The binder covers a long, mostly helical surface on a t-SNARE coiled-coil homology domain-containing protein from Thalassomonas. Two target helices present a strip of leucines, valines and alanines bordered by polar side chains, with a pair of phenylalanines near the connecting loop.

Target sequence: MTNESSSSSGSDDPLSKIVAFTEQQQEKTQELIDATQKTMDAFKPFEQATEINTQVEELMASVQEQLEKSMTAINQQMENINQGTG

Starting minibinder, 72 residues: SEERRRIIEAIKTLSDLLEKLAKLSPDREARRFFRRLRRDLLRAAESTDDPARLGRIAARYAERAYRFLRSR

Backbone model:
């Protein structure tokens, strides 16, 4: 049984897949930001808070840098698709 | 104790963070690493009821997650 084939338009093309992937990545990134803040708040009253929160902040900075590179590449991909056809 | 309960709750927030890192990771090795790290963190937290030891366990696992990302 194949429901995603010919009766559904837009959702199977490469541009729609890039948009869906981007939206999923943005949602996951927001969840990570929220979890980062929750983790830092939870450890705040403990002696190890400075060490743990430094590591968690550096984790977030690293993820944000990788995300920025990925979004730049995705935007270039989308621009190449648009210019290649028109 | 209340302190023990609070640091166990904090460790659970760290374990949730590791799962979200796994879900965001683009490659299979990274996803596997963060999920294994999460399991090991929770297991290590079960080995002691001492809040100071639990705090050091949390710090160790946060550092391991950071080192892994930095090595990439």
């Amino acid at each position: 049984m194949t429901n995603e084939s010919s009766s559904s338009s837009g959702s199977d093309d490469p541009l729609s897949k890039i948009v869906a992937f981007t939206e999923q990545q943005q949602e996951k990134t927001q969840e990570l930001i929220d979890a980062t803040q929750k983790t830092m708040d939870a450890f705040k009253p403990f002696e190890q808070a400075t060490e743990i929160n430094t590591q968690v902040e550096e984790l977030m900075a690293s993820v944000q840098e990788q995300l920025e590179k990925s979004m730049t590449a995705i935007n270039q991909q989308m621009e190449n698709i648009n210019q290649g056809t028109g | 104790s209340e302190e023990r309960r609070r640091i166990i709750e904090a460790i659970k927030t760290l374990s949730d963070l590791l799962e979200k890192l796994a879900k965001l990771s683009p490659d299979r090795e990274a996803r596997r690493f963060f999920r294994r790290l999460r399991r090991d963190l929770l297991r290590a937290a079960e080995s002691t009821d001492d809040p100071a030891r639990l705090g050091r366990i949390a710090a160790r696992y946060a550092e391991r997650a950071y080192r892994f990302l930095r090595s990439r």

The binder's first helix runs along the target from Lys28 to Phe46, while its third helix covers target Phe43 and the stretch from Glu51 to Leu59. Each candidate is made from, and compared with, the best design so far, called the parent. All structures and effects on binding described here are computed predictions, not laboratory measurements.

The first candidate is L14Y/E63L. In the binder, Leu14 of the first helix rests on target Thr39, and Glu63 of the third lies against target Gln55, near the like charge of Glu51. The pair scores far below the parent, and no reliable bound arrangement emerges. Tyrosine may be too bulky for position 14, but its effect cannot be separated from that of the new leucine.

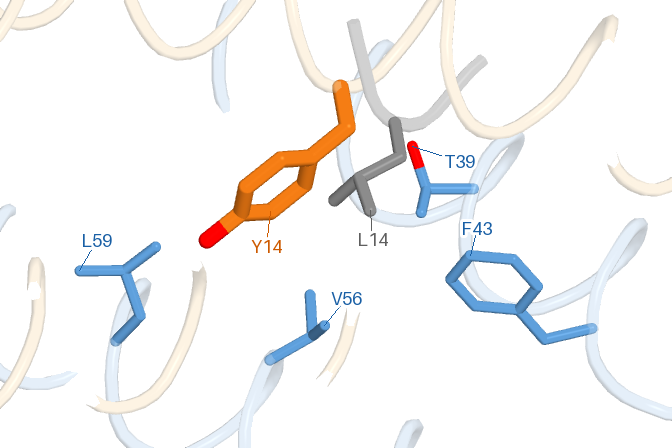
L14Y is shown with the old side chain in gray, the new one in orange, and target Thr39, Phe43, Val56 and Leu59 in blue. These views use one predicted model apiece and draw its polar contacts as dashes; the description keeps to bonds found in a majority of the models.

I7T/L69I alters two nonpolar contacts, binder Ile7 on target Phe46 and binder Leu69 on target Leu59. Predicted affinity is much lower, and the binder's placement becomes uncertain. Threonine offers an aromatic ring less hydrocarbon, and both new residues branch next to the backbone, which helices tend to disfavor. Either edit could be responsible.

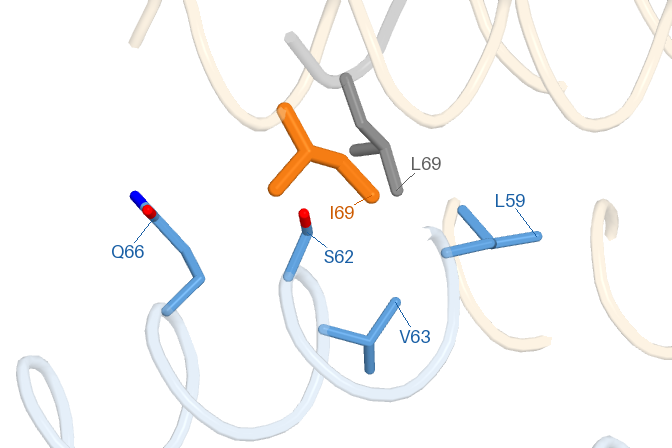
L69I appears with target Leu59, Ser62, Val63 and Gln66.

L14N changes only the binder leucine that meets target Thr39. This candidate ranks far worse, with no dependable model of the complex. Asparagine is close to leucine in size but polar, so the position probably needs a side chain that can be buried without hydrogen-bond partners.

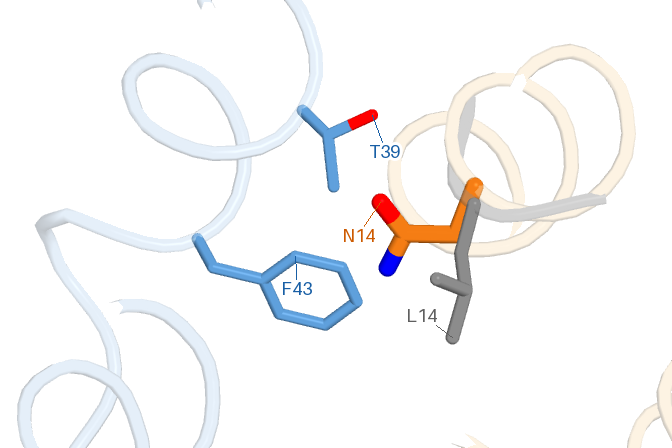
L14N is laid onto the parent's pose beside target Thr39 and Phe43.

With A10Y, an aromatic ring replaces the methyl group that the first helix sets against target Ala42 and Phe43. The edit is expected to hurt badly. Its new contacts cannot be assigned with confidence, but the helices likely approach too closely here to admit tyrosine.

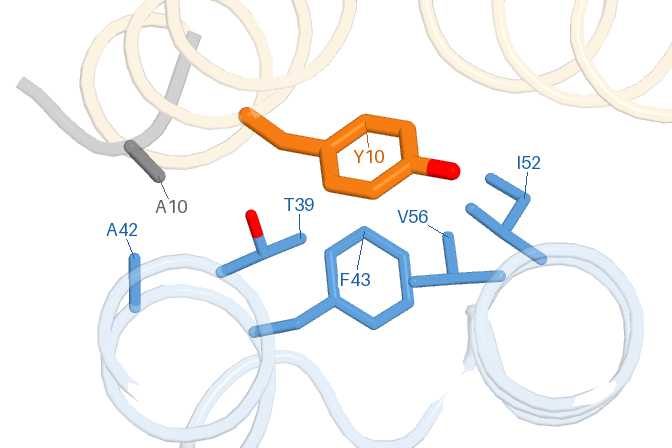
A10Y is drawn among target Thr39, Ala42, Phe43, Ile52 and Val56.

A52I enlarges a residue early in the third helix that only grazes target Gln48. The candidate is predicted to bind far worse and finds no well-defined position on the target. So slight an original contact does not explain the loss, although isoleucine may suit this part of the helix less well than alanine.

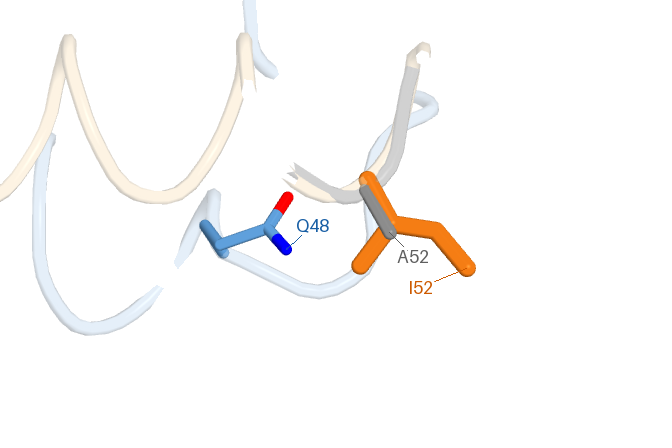
A52I is overlaid on the parent's pose near target Gln48.

Next comes T13Y/A58M. Binder Thr13 touches target Lys38 and Thr39, with a backbone hydrogen bond to the latter, and binder Ala58 sits on target Phe43. Together the edits score well below the parent and leave the bound geometry unclear. Both add bulk where small residues meet the target, so crowding at either site is plausible.

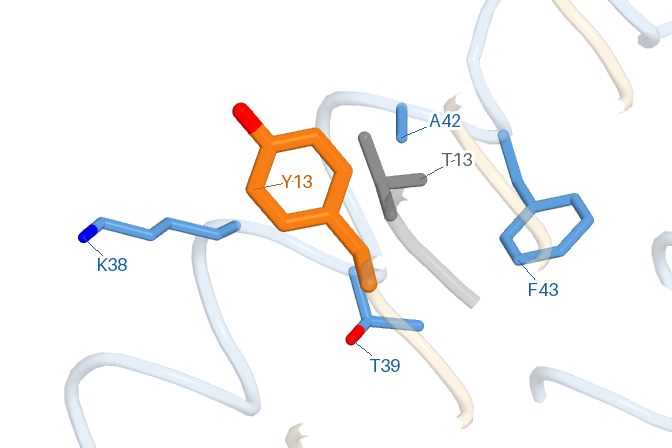
T13Y is shown facing target Lys38, Thr39, Ala42 and Phe43.

E3L removes a charge near the binder's amino terminus, where Glu3 just brushes target Phe46. Predicted affinity falls sharply, and there is no trustworthy pose to inspect. The contacts offer no clear reason. Glutamate may matter within the binder, since a negative charge often stabilizes the first turn of a helix.

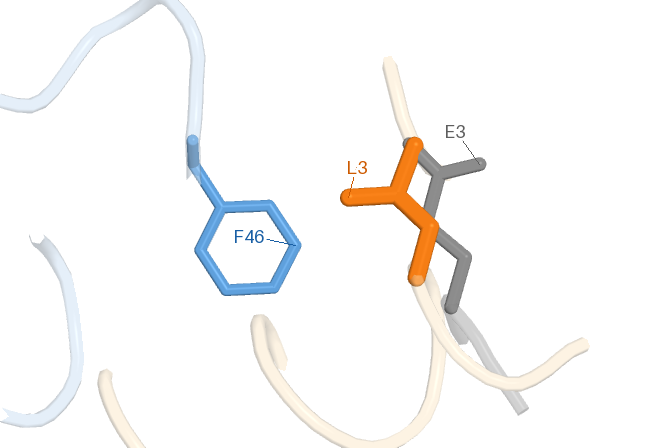
E3L is placed on the parent's pose next to target Phe46.

A10P puts proline in place of the binder alanine facing target Ala42 and Phe43. It ranks much worse than the parent, without a convincing docked structure. Proline lacks the amide hydrogen needed in mid-helix and probably distorts the backbone. Taken with A10Y, this suggests that position 10 calls for both small size and good helix formation.

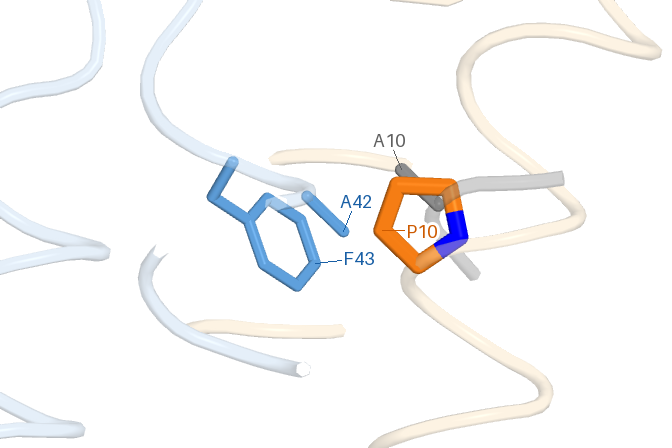
A10P appears opposite target Ala42 and Phe43.

R56E reverses a charge on the third helix, where Arg56 makes only glancing contact with target Gln48. The candidate scores above the parent and takes its place. Glu56 has no stable partner on the target, yet the interface shifts: binder Thr13 gains contact with target Ala42, Ala59 with Gln55, and Ala62 with Val56. Thr13 stops packing against target Lys38 and Thr39, and binder Leu14 also leaves Thr39. An acid may ease repulsion in this arginine-rich helix and let the binder settle differently.

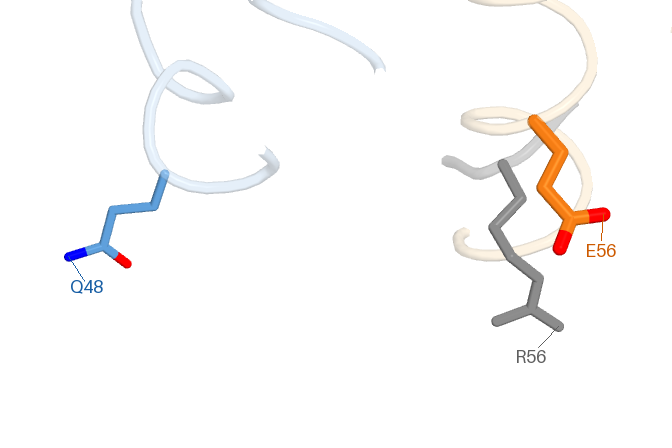
R56E is drawn with target Gln48.

On this new parent, I7M swaps the branched binder residue lying on target Phe46 for a longer, flexible one. It is predicted to bind worse. Met7 reaches both Phe43 and Phe46, binder Ile11 also meets Phe43, and binder Thr13 and Leu14 return to target Thr39. Farther along, however, binder Leu21, Ala59 and Ala62 lose target Val63, Gln55 and Val56, respectively. Extra packing at one end seems to cost the fit elsewhere.

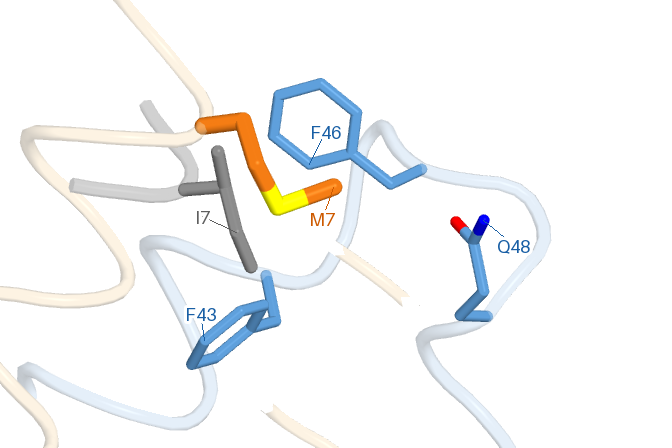
I7M is shown near target Phe43, Phe46 and Gln48.

P26L falls in the binder loop after the first helix, where proline has no consistent contact with the target. Predicted affinity is higher, and the edit is carried forward with R56E. Leu26 now lies against target Phe21. Leucine pairs well with an aromatic ring, so the gain likely comes from extending the hydrophobic interface while leaving the rest undisturbed.

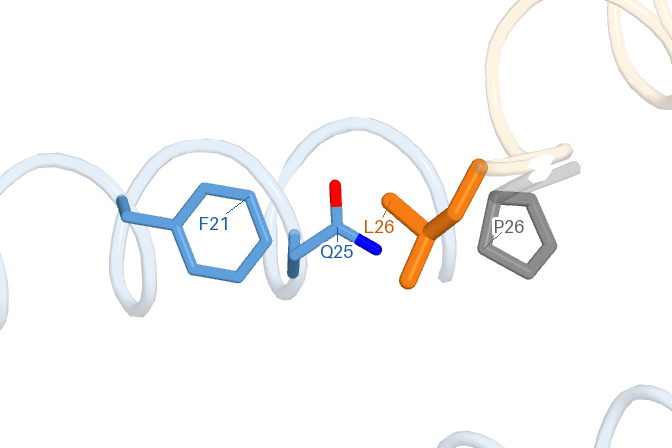
P26L appears alongside target Phe21 and Gln25.

A59Y introduces a ring where the third helix meets target Glu51 and Gln55. The result ranks far worse. Tyr59 touches the same two residues, but binder Leu14 slips from target Phe43 to Thr39, and binder Leu17 and Leu21 lose target Leu59 and Val63. The larger side chain appears to act as a wedge, loosening hydrophobic packing on the neighboring helix.

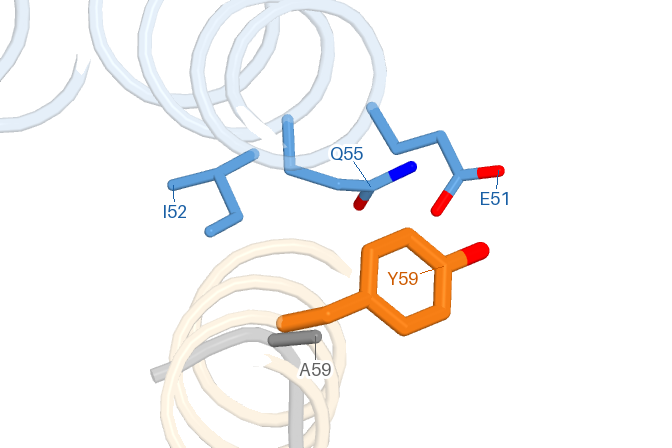
A59Y is drawn against target Glu51, Ile52 and Gln55.

D16E/E63R lengthens binder Asp16, which skims target Ala35, and reverses the charge of binder Glu63, which rests on target Gln55. The combination is expected to help, and both edits join the parent. Glu16 makes no lasting target contact, Arg63 stays on Gln55, and binder Lys20 gains a salt bridge to target Glu31. Arginine may better suit the vicinity of target Glu51, which lies close to Glu63 in the starting design. No salt bridge from Arg63 is seen, though, and neither edit is tested alone.

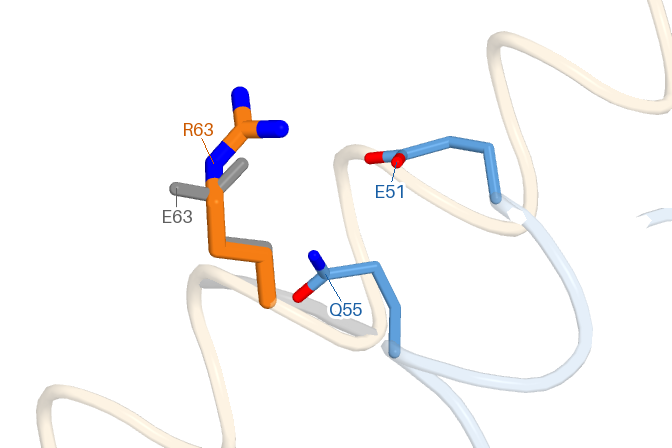
E63R is shown with target Glu51 and Gln55.

L26Y/A62F makes two binder positions aromatic: Leu26, on target Phe21, and Ala62, nestled among target Gln55, Val56 and Leu59. This candidate scores far below the parent. Tyr26 keeps Phe21, reaches target Ser70 and hydrogen-bonds to Gln25, while Phe62 retains the alanine's partners. Meanwhile, binder Thr13 loses target Ala42 and its backbone hydrogen bond to Thr39, and binder Leu14 comes off Phe43. Phe62 may push the helices apart, but the tyrosine could share the blame.

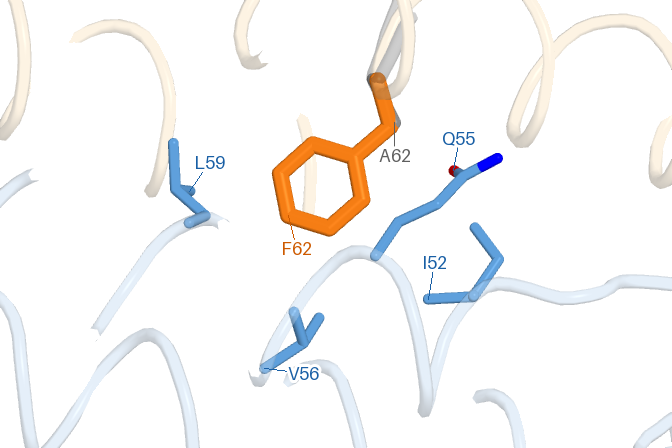
A62F appears amid target Ile52, Gln55, Val56 and Leu59.

L69F sits near the end of the third helix, where Leu69 now contacts target Ser62 and Gln66. Binding is predicted to be much worse. Phe69 keeps both partners and adds target Leu59 and Val63, yet binder Leu17 loses Leu59, Leu14 loses Phe43, and Thr13 loses Ala42. The ring probably wins its extra contacts at the expense of the first helix's seating.

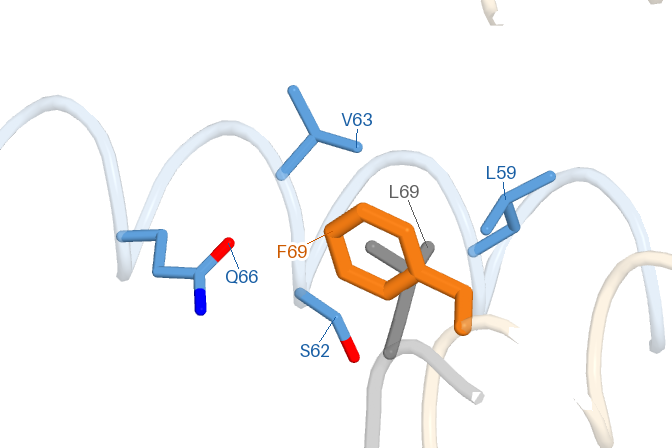
L69F is drawn beside target Leu59, Ser62, Val63 and Gln66.

In L21D/A65L, aspartate replaces binder Leu21, which touches target Leu32 and Val63, and leucine replaces binder Ala65, which lies on target Leu59. The pair ranks far worse and yields no credible bound structure. Burying a charge among nonpolar residues is usually costly, and the larger residue at 65 may crowd the interface, but their separate effects are unknown.

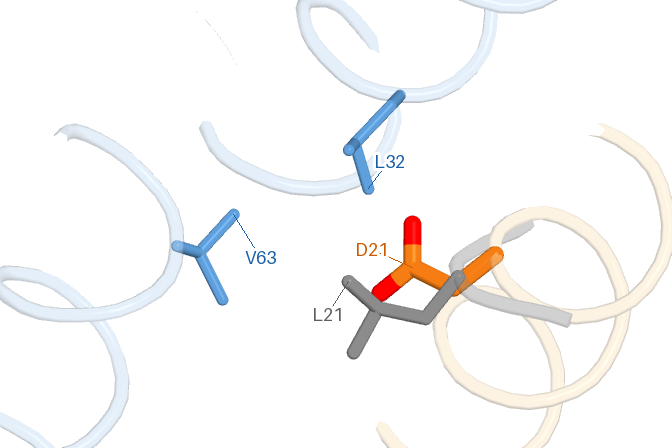
L21D is superimposed on the parent's pose near target Leu32 and Val63.

The best design carries D16E/P26L/R56E/E63R. It has a confidently modelled interface and is predicted to bind far better than the starting design.

Final sequence: SEERRRIIEAIKTLSELLEKLAKLSLDREARRFFRRLRRDLLRAAESTDDPARLGEIAARYARRAYRFLRSR

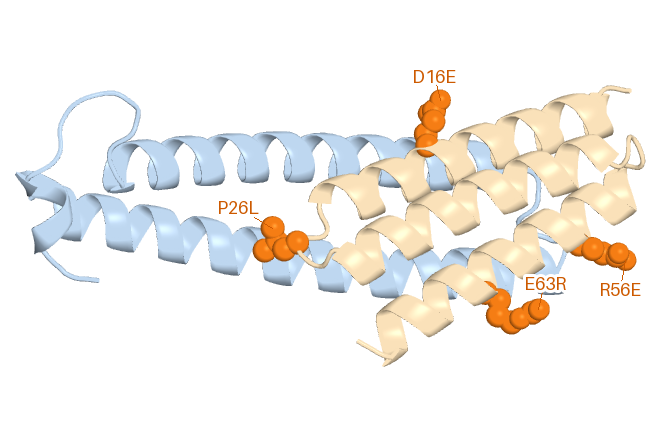
The whole final complex shows the target in pale blue and the binder in pale orange, with side chains that differ from the start as orange spheres.

Against this target, the predictions favor a row of medium-sized aliphatic side chains on the binder's first helix: Ile7 on target Phe46, Leu14 on Phe43, Leu17 on Leu32 and Leu59, and Leu21 on Leu32 and Val63. A loop leucine at binder position 26 extends the row to target Phe21. On the third helix, Tyr66 and Leu69 cover the target from Glu58 to Gln66. Where the helices come close, small residues are preferred. The evidence is direct for binder Ala10 and Ala59, and rests on paired edits for Thr13, Ala58, Ala62 and Ala65.

Around this core, the favored design has glutamate at binder position 56, Arg63 together with Glu16, and salt bridges from binder Lys20 and Lys23 to target Glu31. The predictions argue against polar replacements in the aliphatic row, proline within the first helix, and aromatic rings at binder positions 10, 59 and 69. Even peripheral Glu3 and Ala52 are better kept than traded for the larger nonpolar residues tried. Added contacts appear worthwhile only when both helices stay seated along the target's hydrophobic strip.